Side-chain edits in a minibinder designed against Bordetella YedL

The starting design is a 69-residue minibinder that lays a four-stranded sheet against YedL, a putative N-acetyltransferase from Bordetella. All structures and effects described here come from computation, not from experiment.

Target sequence: MKRSAVMSTLLRPPQVFDSFDHFFSLTADGTLSCLGPLMRSAQAPGWLAGLKTAADTASVHGHVWERHTHGDELLSVVADHVVVHWCDGEHTSGQEDLPAGKSLLVPRGLWHRLELLCASQIFFLTPAQGGEHRKQEV

Starting binder sequence: MSKIERLVREVIGPDAEIEDLEEHESDSGNRFAIVEYRDDDEEYIAVIYFDPDNKDIVREVDIGRRVRR

The predicted pose of the binder on its target:
Amino acid sequence: MKRSAVMSTLLRPPQVFDSFDHFFSLTADGTLSCLGPLMRSAQAPGWLAGLKTAADTASVHGHVWERHTHGDELLSVVADHVVVHWCDGEHTSGQEDLPAGKSLLVPRGLWHRLELLCASQIFFLTPAQGGEHRKQEV
Amino acid sequence: MSKIERLVREVIGPDAEIEDLEEHESDSGNRFAIVEYRDDDEEYIAVIYFDPDNKDIVREVDIGRRVRR
């Protein structure tokens, strides 16, 4: 039986990664690329997905607020407990309590900052580009 | 040029203008820097985390365009 000319003759075997040492980039064509070491995650195209062990609030940007203008963000708490503070930058603000097993969809343009009540494990899926940062005013 | 500034420039580029550089250590011993800088007439804030066992290794970088209130 002849192989299709469209079909690749070489397929790569599946790969195992340590989930806490690698982030992944998802591009519009459906390609997933491992970004390792973590130090280069800020240059990723497309969407960035990762699982992070965070020891304290400082490990998740501390007093820096962020928002993503190119898409929504999914935050999922895999272990322990996070509080997500959010505001629209005008009159409306709030906070959401996320114990293990809960997820939050953060709309594009919404400022948010994480507070860790304890060391936590957090999965994120966020646009790799279009991030904006603002320091919390004292 | 300080050592921390050299490491930061490996992240943000040699031509970026650093406007502010904060060094922090959390209670858990995690070291990080918050850098405000300008590049190509745009302003940025980078949060740079270092490996707790080897301070010469950048472990994670999160860069966003700076927004002023």
């Amino acid at each position: 039986m002849k192989r299709s000319a469209v079909m690749s003759t070489l397929l790569r075997p599946p790969q195992v990664f340590d989930s806490f040492d690698h982030f992944f980039s998802l591009t519009a064509d459906g390609t997933l690329s491992c970004l390792g070491p973590l130090m280069r995650s800020a240059q990723a195209p497309g969407w960035l997905a990762g699982l992070k062990t965070a020891a304290d609030t400082a490990s998740v940007h501390g007093h820096v607020w962020e928002r993503h203008t190119h898409g929504d963000e999914l935050l999922s708490v895999v272990a322990d407990h996070v509080v997500v503070h959010w505001c629209d930058g005008e009159h409306t603000s709030g906070q959401e309590d996320l114990p293990a097993g809960k997820s939050l969809l953060v709309p594009r343009g919404l400022w948010h900052r994480l507070e860790l009540l304890c060391a936590s494990q957090i999965f994120f899926l966020t646009p790799a580009q279009g991030g904006e940062h603002r320091k919390q005013e004292v | 040029m300080s050592k921390i500034e050299r490491l930061v420039r490996e992240v943000i580029g040699p031509d970026a203008e650093i406007e502010d550089l904060e060094e922090h250590e959390s209670d858990s011993g995690n070291r990080f820097a918050i850098v405000e800088y300008r590049d190509d007439d745009e302003e940025y804030i980078a949060v740079i985390y270092f490996d707790p066992d080897n301070k010469d290794i950048v472990r994670e970088v999160d860069i966003g365009r700076r927004v002023r209130r």

The binder's fourth strand and the loop after it form backbone hydrogen bonds with the target, from Arg59 to Met39, from Arg65 to Gly131 and His133, and from Val67 to His133. In the middle of the sheet, binder Ile45, Val47 and Tyr49 face target His133, His61 and Ser59. Binder Ser26 and Ser28 hydrogen-bond to target Asp56, while binder Asp20, Glu22 and Glu36 form salt bridges with target Lys135. Every edit is to the binder, and each variant is built on the best design so far, called the current lead.

The set V11A+I45L+V47F is predicted to outperform the starting design. On the third strand, Val47 reached only target His61, whereas Phe47 also meets Val64 and His133. Leu45 keeps its predecessor's contacts with target His133 and adds Val64 and Lys135. Helical Ala11 merely grazes target Arg40. Fuller nonpolar coverage of the histidines and Val64 probably outweighs the contacts lost by binder Asp20, Ile34 and Glu36. This variant becomes the current lead.

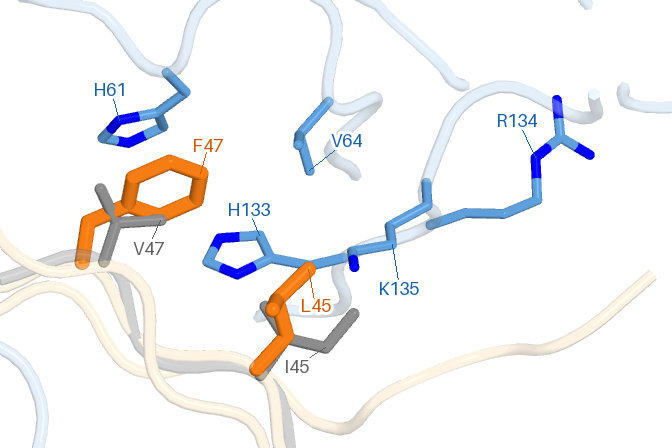
I45L and V47F beside target His61, Val64, His133 and Lys135, with old side chains in gray, new ones in orange and target residues in blue. Only one of the repeated predictions is pictured each time, with dashes for its possible hydrogen bonds; the discussion ignores those that don't recur across predictions.

In the binding region, V58I+D62Y+R65W is predicted to disfavor binding. Asp62, on the fourth strand, hydrogen-bonded to target His61. Tyr62 bonds to target Glu66 instead and spreads over Ser41, His61 and His133. Trp65 keeps the backbone pairing but gives up the salt bridge to target Glu132, and loop position 58 still only brushes target Leu38. The added bulk may fit poorly, although no single edit can be blamed.

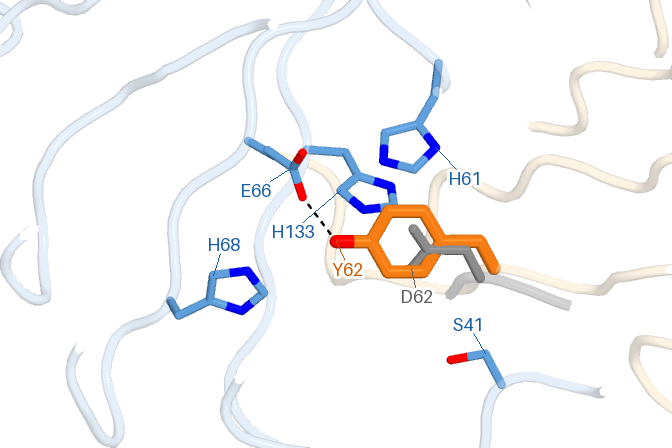
D62Y among target Ser41, His61, Glu66 and His133.

Predicted binding after S2T+G64L is worse than that of the current lead. Position 2 makes no stable target contact with either residue. Gly64, on the fourth strand, lay lightly against target Gly131, Glu132 and His133, and Leu64 presses on all three. Binder Leu45 loses its hydrogen bond to target His133 and binder Ser28 loses one to Asp56, suggesting that the larger residue shifts the sheet.

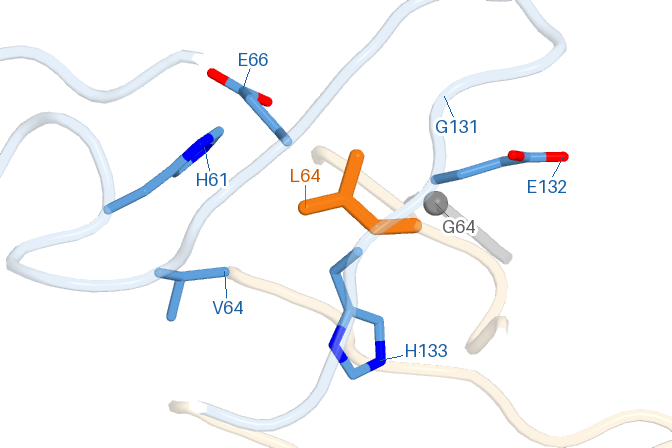
G64L next to target Gly131, Glu132 and His133.

Checked in silico, D27E+G64L looks like a downgrade. Loop position 27 stays at the fringe of target Asp56, and Leu64 makes the same contacts as before. Despite some gains elsewhere, binder Ser26 and Ser28 both lose their hydrogen bonds to target Asp56. Two setbacks sharing G64L suggest that this close approach suits glycine.

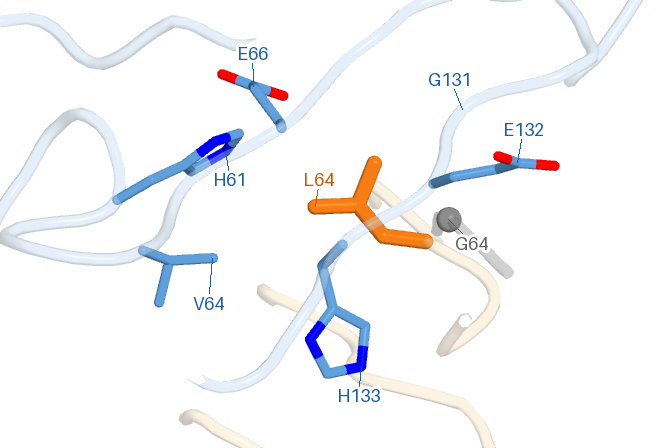
G64L with target His61, Val64, Gly131, Glu132 and His133.

With R66Y+R69N, the binder is predicted to hold the target more firmly. Arg66, on the fourth strand, and the terminal Arg69 sat near like charges, target Lys135 and Arg134 respectively. Tyr66 now rests against Lys135, while Asn69 hydrogen-bonds to target Arg134, Glu137 and the Lys135 backbone. Replacing repulsion with neutral, complementary groups plausibly explains the gain. Both edits enter the current lead.

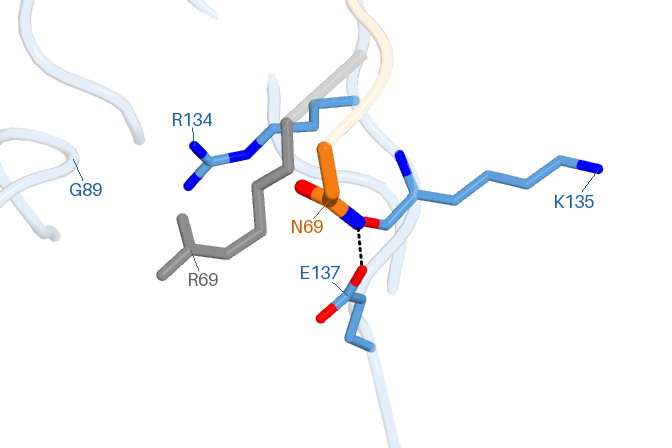
R69N near target Arg134, Lys135 and Glu137.

D27R+V67N yields a binder predicted to grip the target less firmly than the current lead. Arg27 remains peripheral to target Asp56. In the final loop, Val67 lay against target Trp111 and Glu132. Asn67 keeps the Trp111 contact and backbone pairing but meets Glu132 through a hydrogen bond, and binder Asn69 slips off target Glu137. A polar amide may be a poor substitute for valine beside the indole ring.

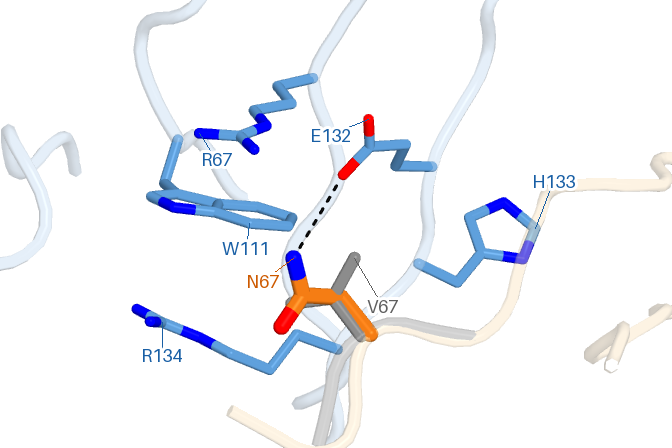
V67N beside target Trp111, Glu132 and His133.

The pair F47I+V67A is predicted to underperform the current lead. Ile47 retains target His61 and His133 but no longer reaches Val64, and Ala67 retains Trp111 but loses Glu132. Both edits remove nonpolar surface, which added contacts between binder glutamates and target Lys135 apparently do not repay.

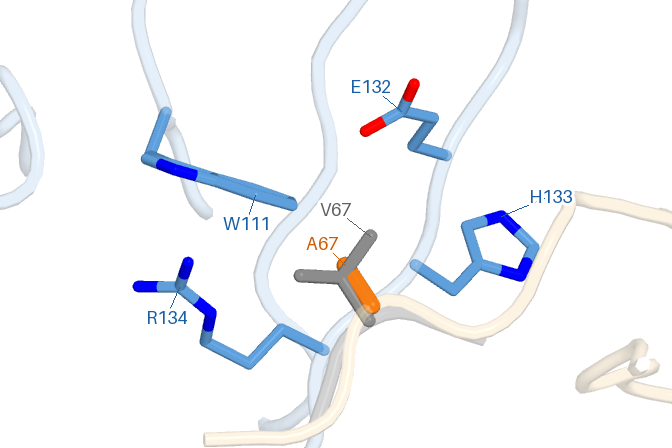
V67A with target Trp111, Glu132 and His133.

S26Q+D27H+F47A is expected to disfavor binding. Gln26, on the first strand, leaves target Asp56 for Ala58 and Ser59. The His27 backbone bonds to target Asp56, but binder Ser28 lets go of it. Ala47 touches only target His61, leaving Val64 and His133 without the phenyl ring. Either the thinner center or the rearranged loop could be responsible.

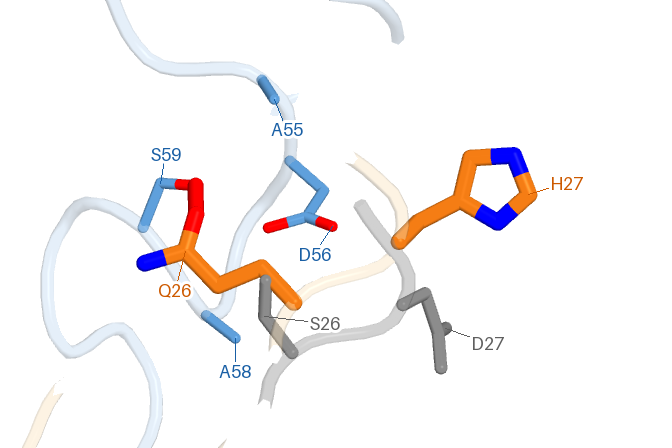
S26Q and D27H near target Asp56, Ala58 and Ser59.

Computed binding after F32K+F47I is on par with that of the current lead, which is retained. On the second strand, Phe32 lay against target Ala58, whereas Lys32 hydrogen-bonds to the backbone of target Ala58 and Val60. Some bonds to target Asp56 are lost. This time Ile47 reaches target His61, Val64 and His133, so covering that patch may matter more than having an aromatic ring.

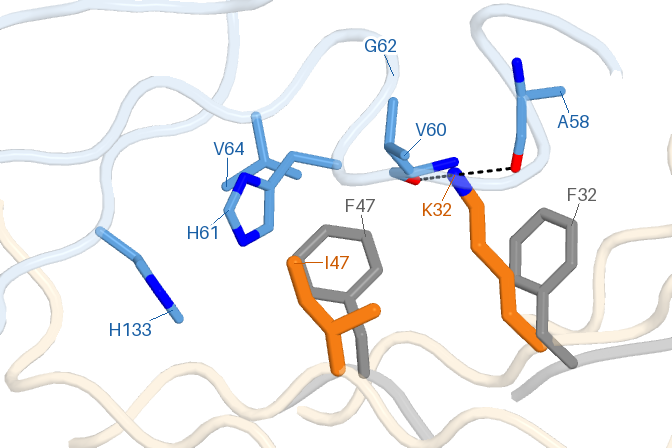
F47I and F32K with target Ala58, Val60, His61, Val64 and His133.

Assessed computationally, N30E+E60V looks like a wash and is not kept. On the fourth strand, Val60 gives up the salt bridge Glu60 made with target Lys52, but keeps Phe23 and gains Met39. On the second strand, Glu30 abandons the hydrogen bond Asn30 made with target Ser59 and pairs with Lys52. The salt bridge effectively changes hands, which may explain the even result.

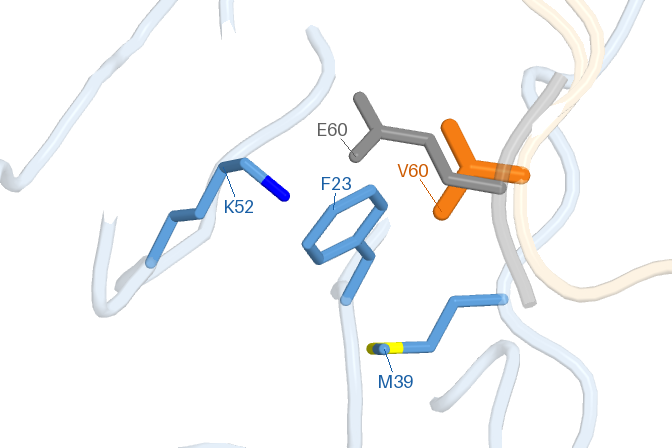
E60V among target Phe23, Met39 and Lys52.

With N30I+Y49H, the binder is modelled as holding the target more firmly. Ile30 trades the hydrogen bond to target Ser59 for nonpolar contact with Ala55 and Ser59. His49, on the third strand, stays against Ser59 but lacks the tyrosine's bonds to the backbone of target Ala58 and His61. The gain despite fewer hydrogen bonds suggests that these small helical residues suit a hydrophobic partner, though neither edit is tested alone. This variant becomes the current lead.

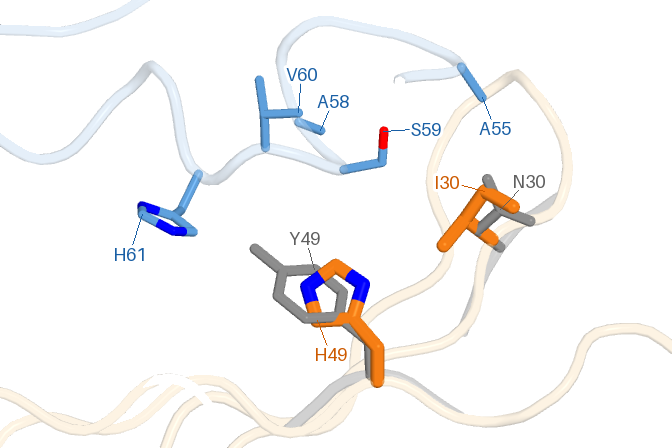
Y49H and N30I beside target Ala55, Ala58, Ser59 and His61.

E36L+E60R+R65P gives a binder predicted to grip far less firmly than the current lead. Leu36, on the second strand, loses the salt bridge to target Lys135 and finds no lasting replacement. Arg60 loses the one to target Lys52 and only skims Phe23. Pro65 has no backbone amide hydrogen to donate, and the pairing with target Gly131 disappears along with the Glu132 contacts. Disrupted strand pairing probably compounds the loss of charge complementarity.

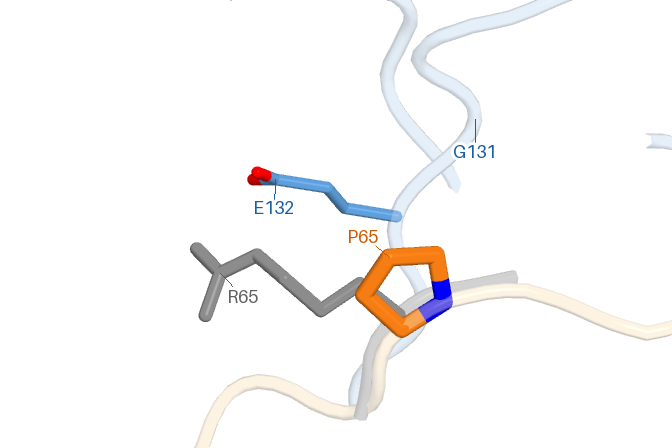
R65P next to target Gly131 and Glu132.

The set F32Y+D62N is predicted to match the current lead and is set aside. Tyr32 lies against target Ala58 as phenylalanine did. Asn62 removes the like-charge approach to target Glu66, keeps the hydrogen bond to His61 and adds contacts with Arg40 and His133. These apparently helpful changes bring no clear gain, for reasons the contacts do not reveal.

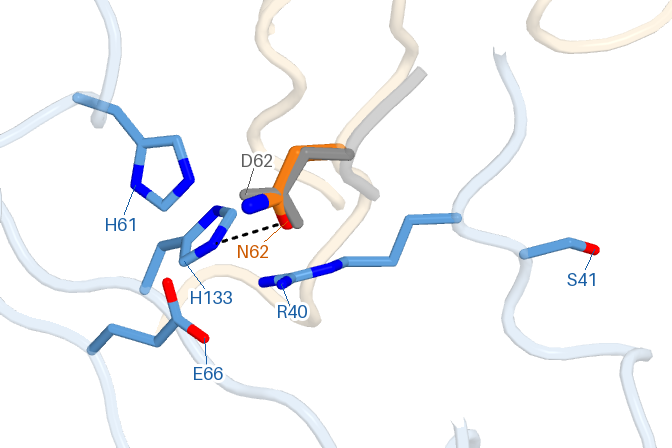
D62N among target Arg40, His61, Glu66 and His133.

R59K+D62N has a neutral predicted influence on binding, leaving the current lead unchanged. Lys59 keeps the backbone pairing with target Met39 but loses the arginine's salt bridge to target Asp21 and its bond to the Phe20 backbone. Asn62 here bonds to target Arg40 instead of His61. Both positions seem to tolerate conservative changes, unless their effects cancel.

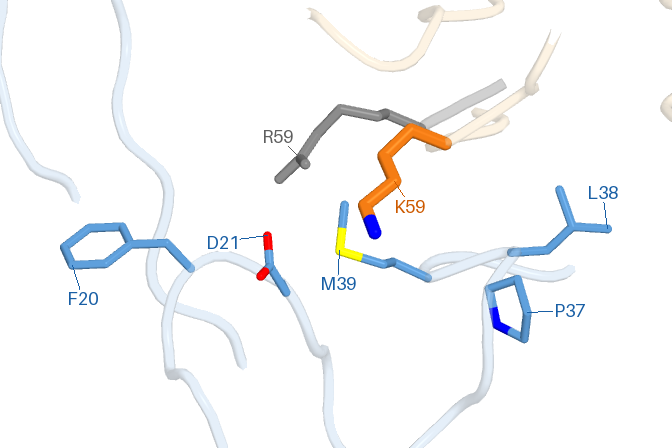
R59K near target Phe20, Asp21 and Met39.

Predicted binding after L45R+Y66F is far worse than that of the current lead. Arg45 keeps its contacts with target His133 but places a positive charge beside Lys135, where leucine made nonpolar contact. Phe66 preserves the contact with target Lys135 and adds His133. Repulsion at position 45 is the likelier cause, although the lost hydroxyl at 66 may contribute.

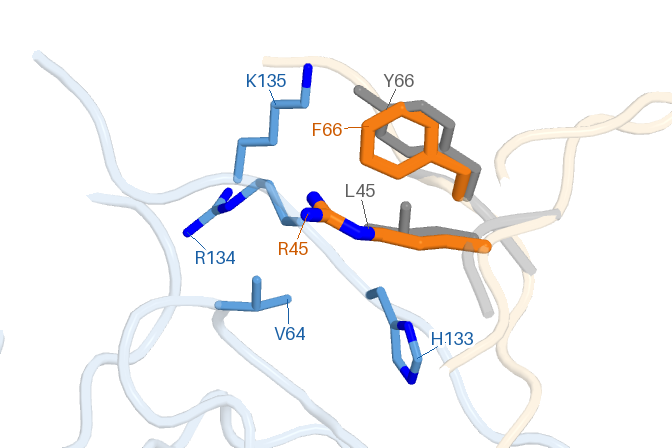
L45R and Y66F beside target His133, Arg134 and Lys135.

In silico, V58I+R65H looks level with the current lead and is not adopted. Ile58 again only brushes target Leu38. His65 loses the salt bridge and side-chain contact with target Glu132 but preserves backbone pairing with Gly131 and His133. The salt bridge therefore seems dispensable, which points toward Tyr62 or the bulk of Trp65 as the problem in V58I+D62Y+R65W.

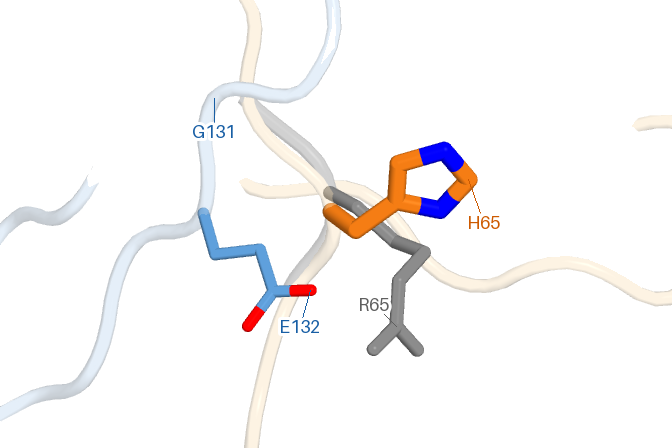
R65H next to target Gly131 and Glu132.

The best design overall carries V11A+N30I+I45L+V47F+Y49H+R66Y+R69N. Its predicted binding is far better than that of the starting design, and its interface is modelled with confidence.

Final binder sequence: MSKIERLVREAIGPDAEIEDLEEHESDSGIRFAIVEYRDDDEEYLAFIHFDPDNKDIVREVDIGRYVRN

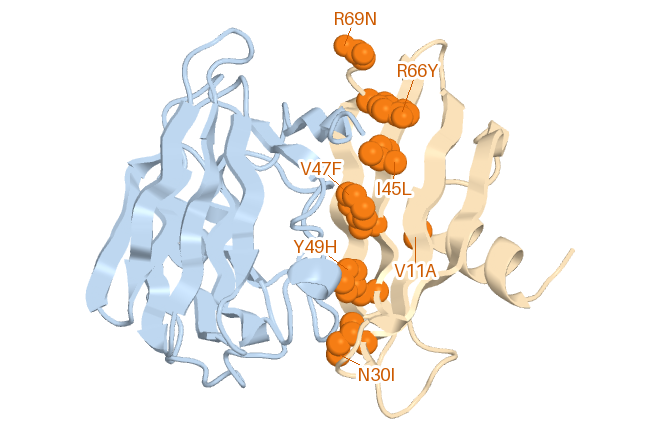
The final complex, with the target in pale blue, the binder in pale orange and side chains that differ from the start as orange spheres.

For this target, the predictions favor a binder whose fourth strand and final loop maintain backbone pairing with target Met39, Ser41, Gly131 and His133. They favor substantial hydrophobic residues at binder positions 45 and 47, over target His61, Val64 and His133, with valine at 67 against target Trp111 and isoleucine at 30, alongside His49, against the target's Ala55 to Ser59 stretch. Near target Arg134 and Lys135, they favor neutral residues such as binder Tyr66 and Asn69. The best design also retains binder serines at target Asp56 and glutamates opposite target Lys52 and Lys135, while binder positions 32, 59 and 62 accept some variation. The predictions argue against positive charge near target Arg134 and Lys135, proline in the pairing strand, bulk at binder position 64 and probably 62, and alanine at 47 or 67. Because the edits came in groups, each of these preferences remains an inference.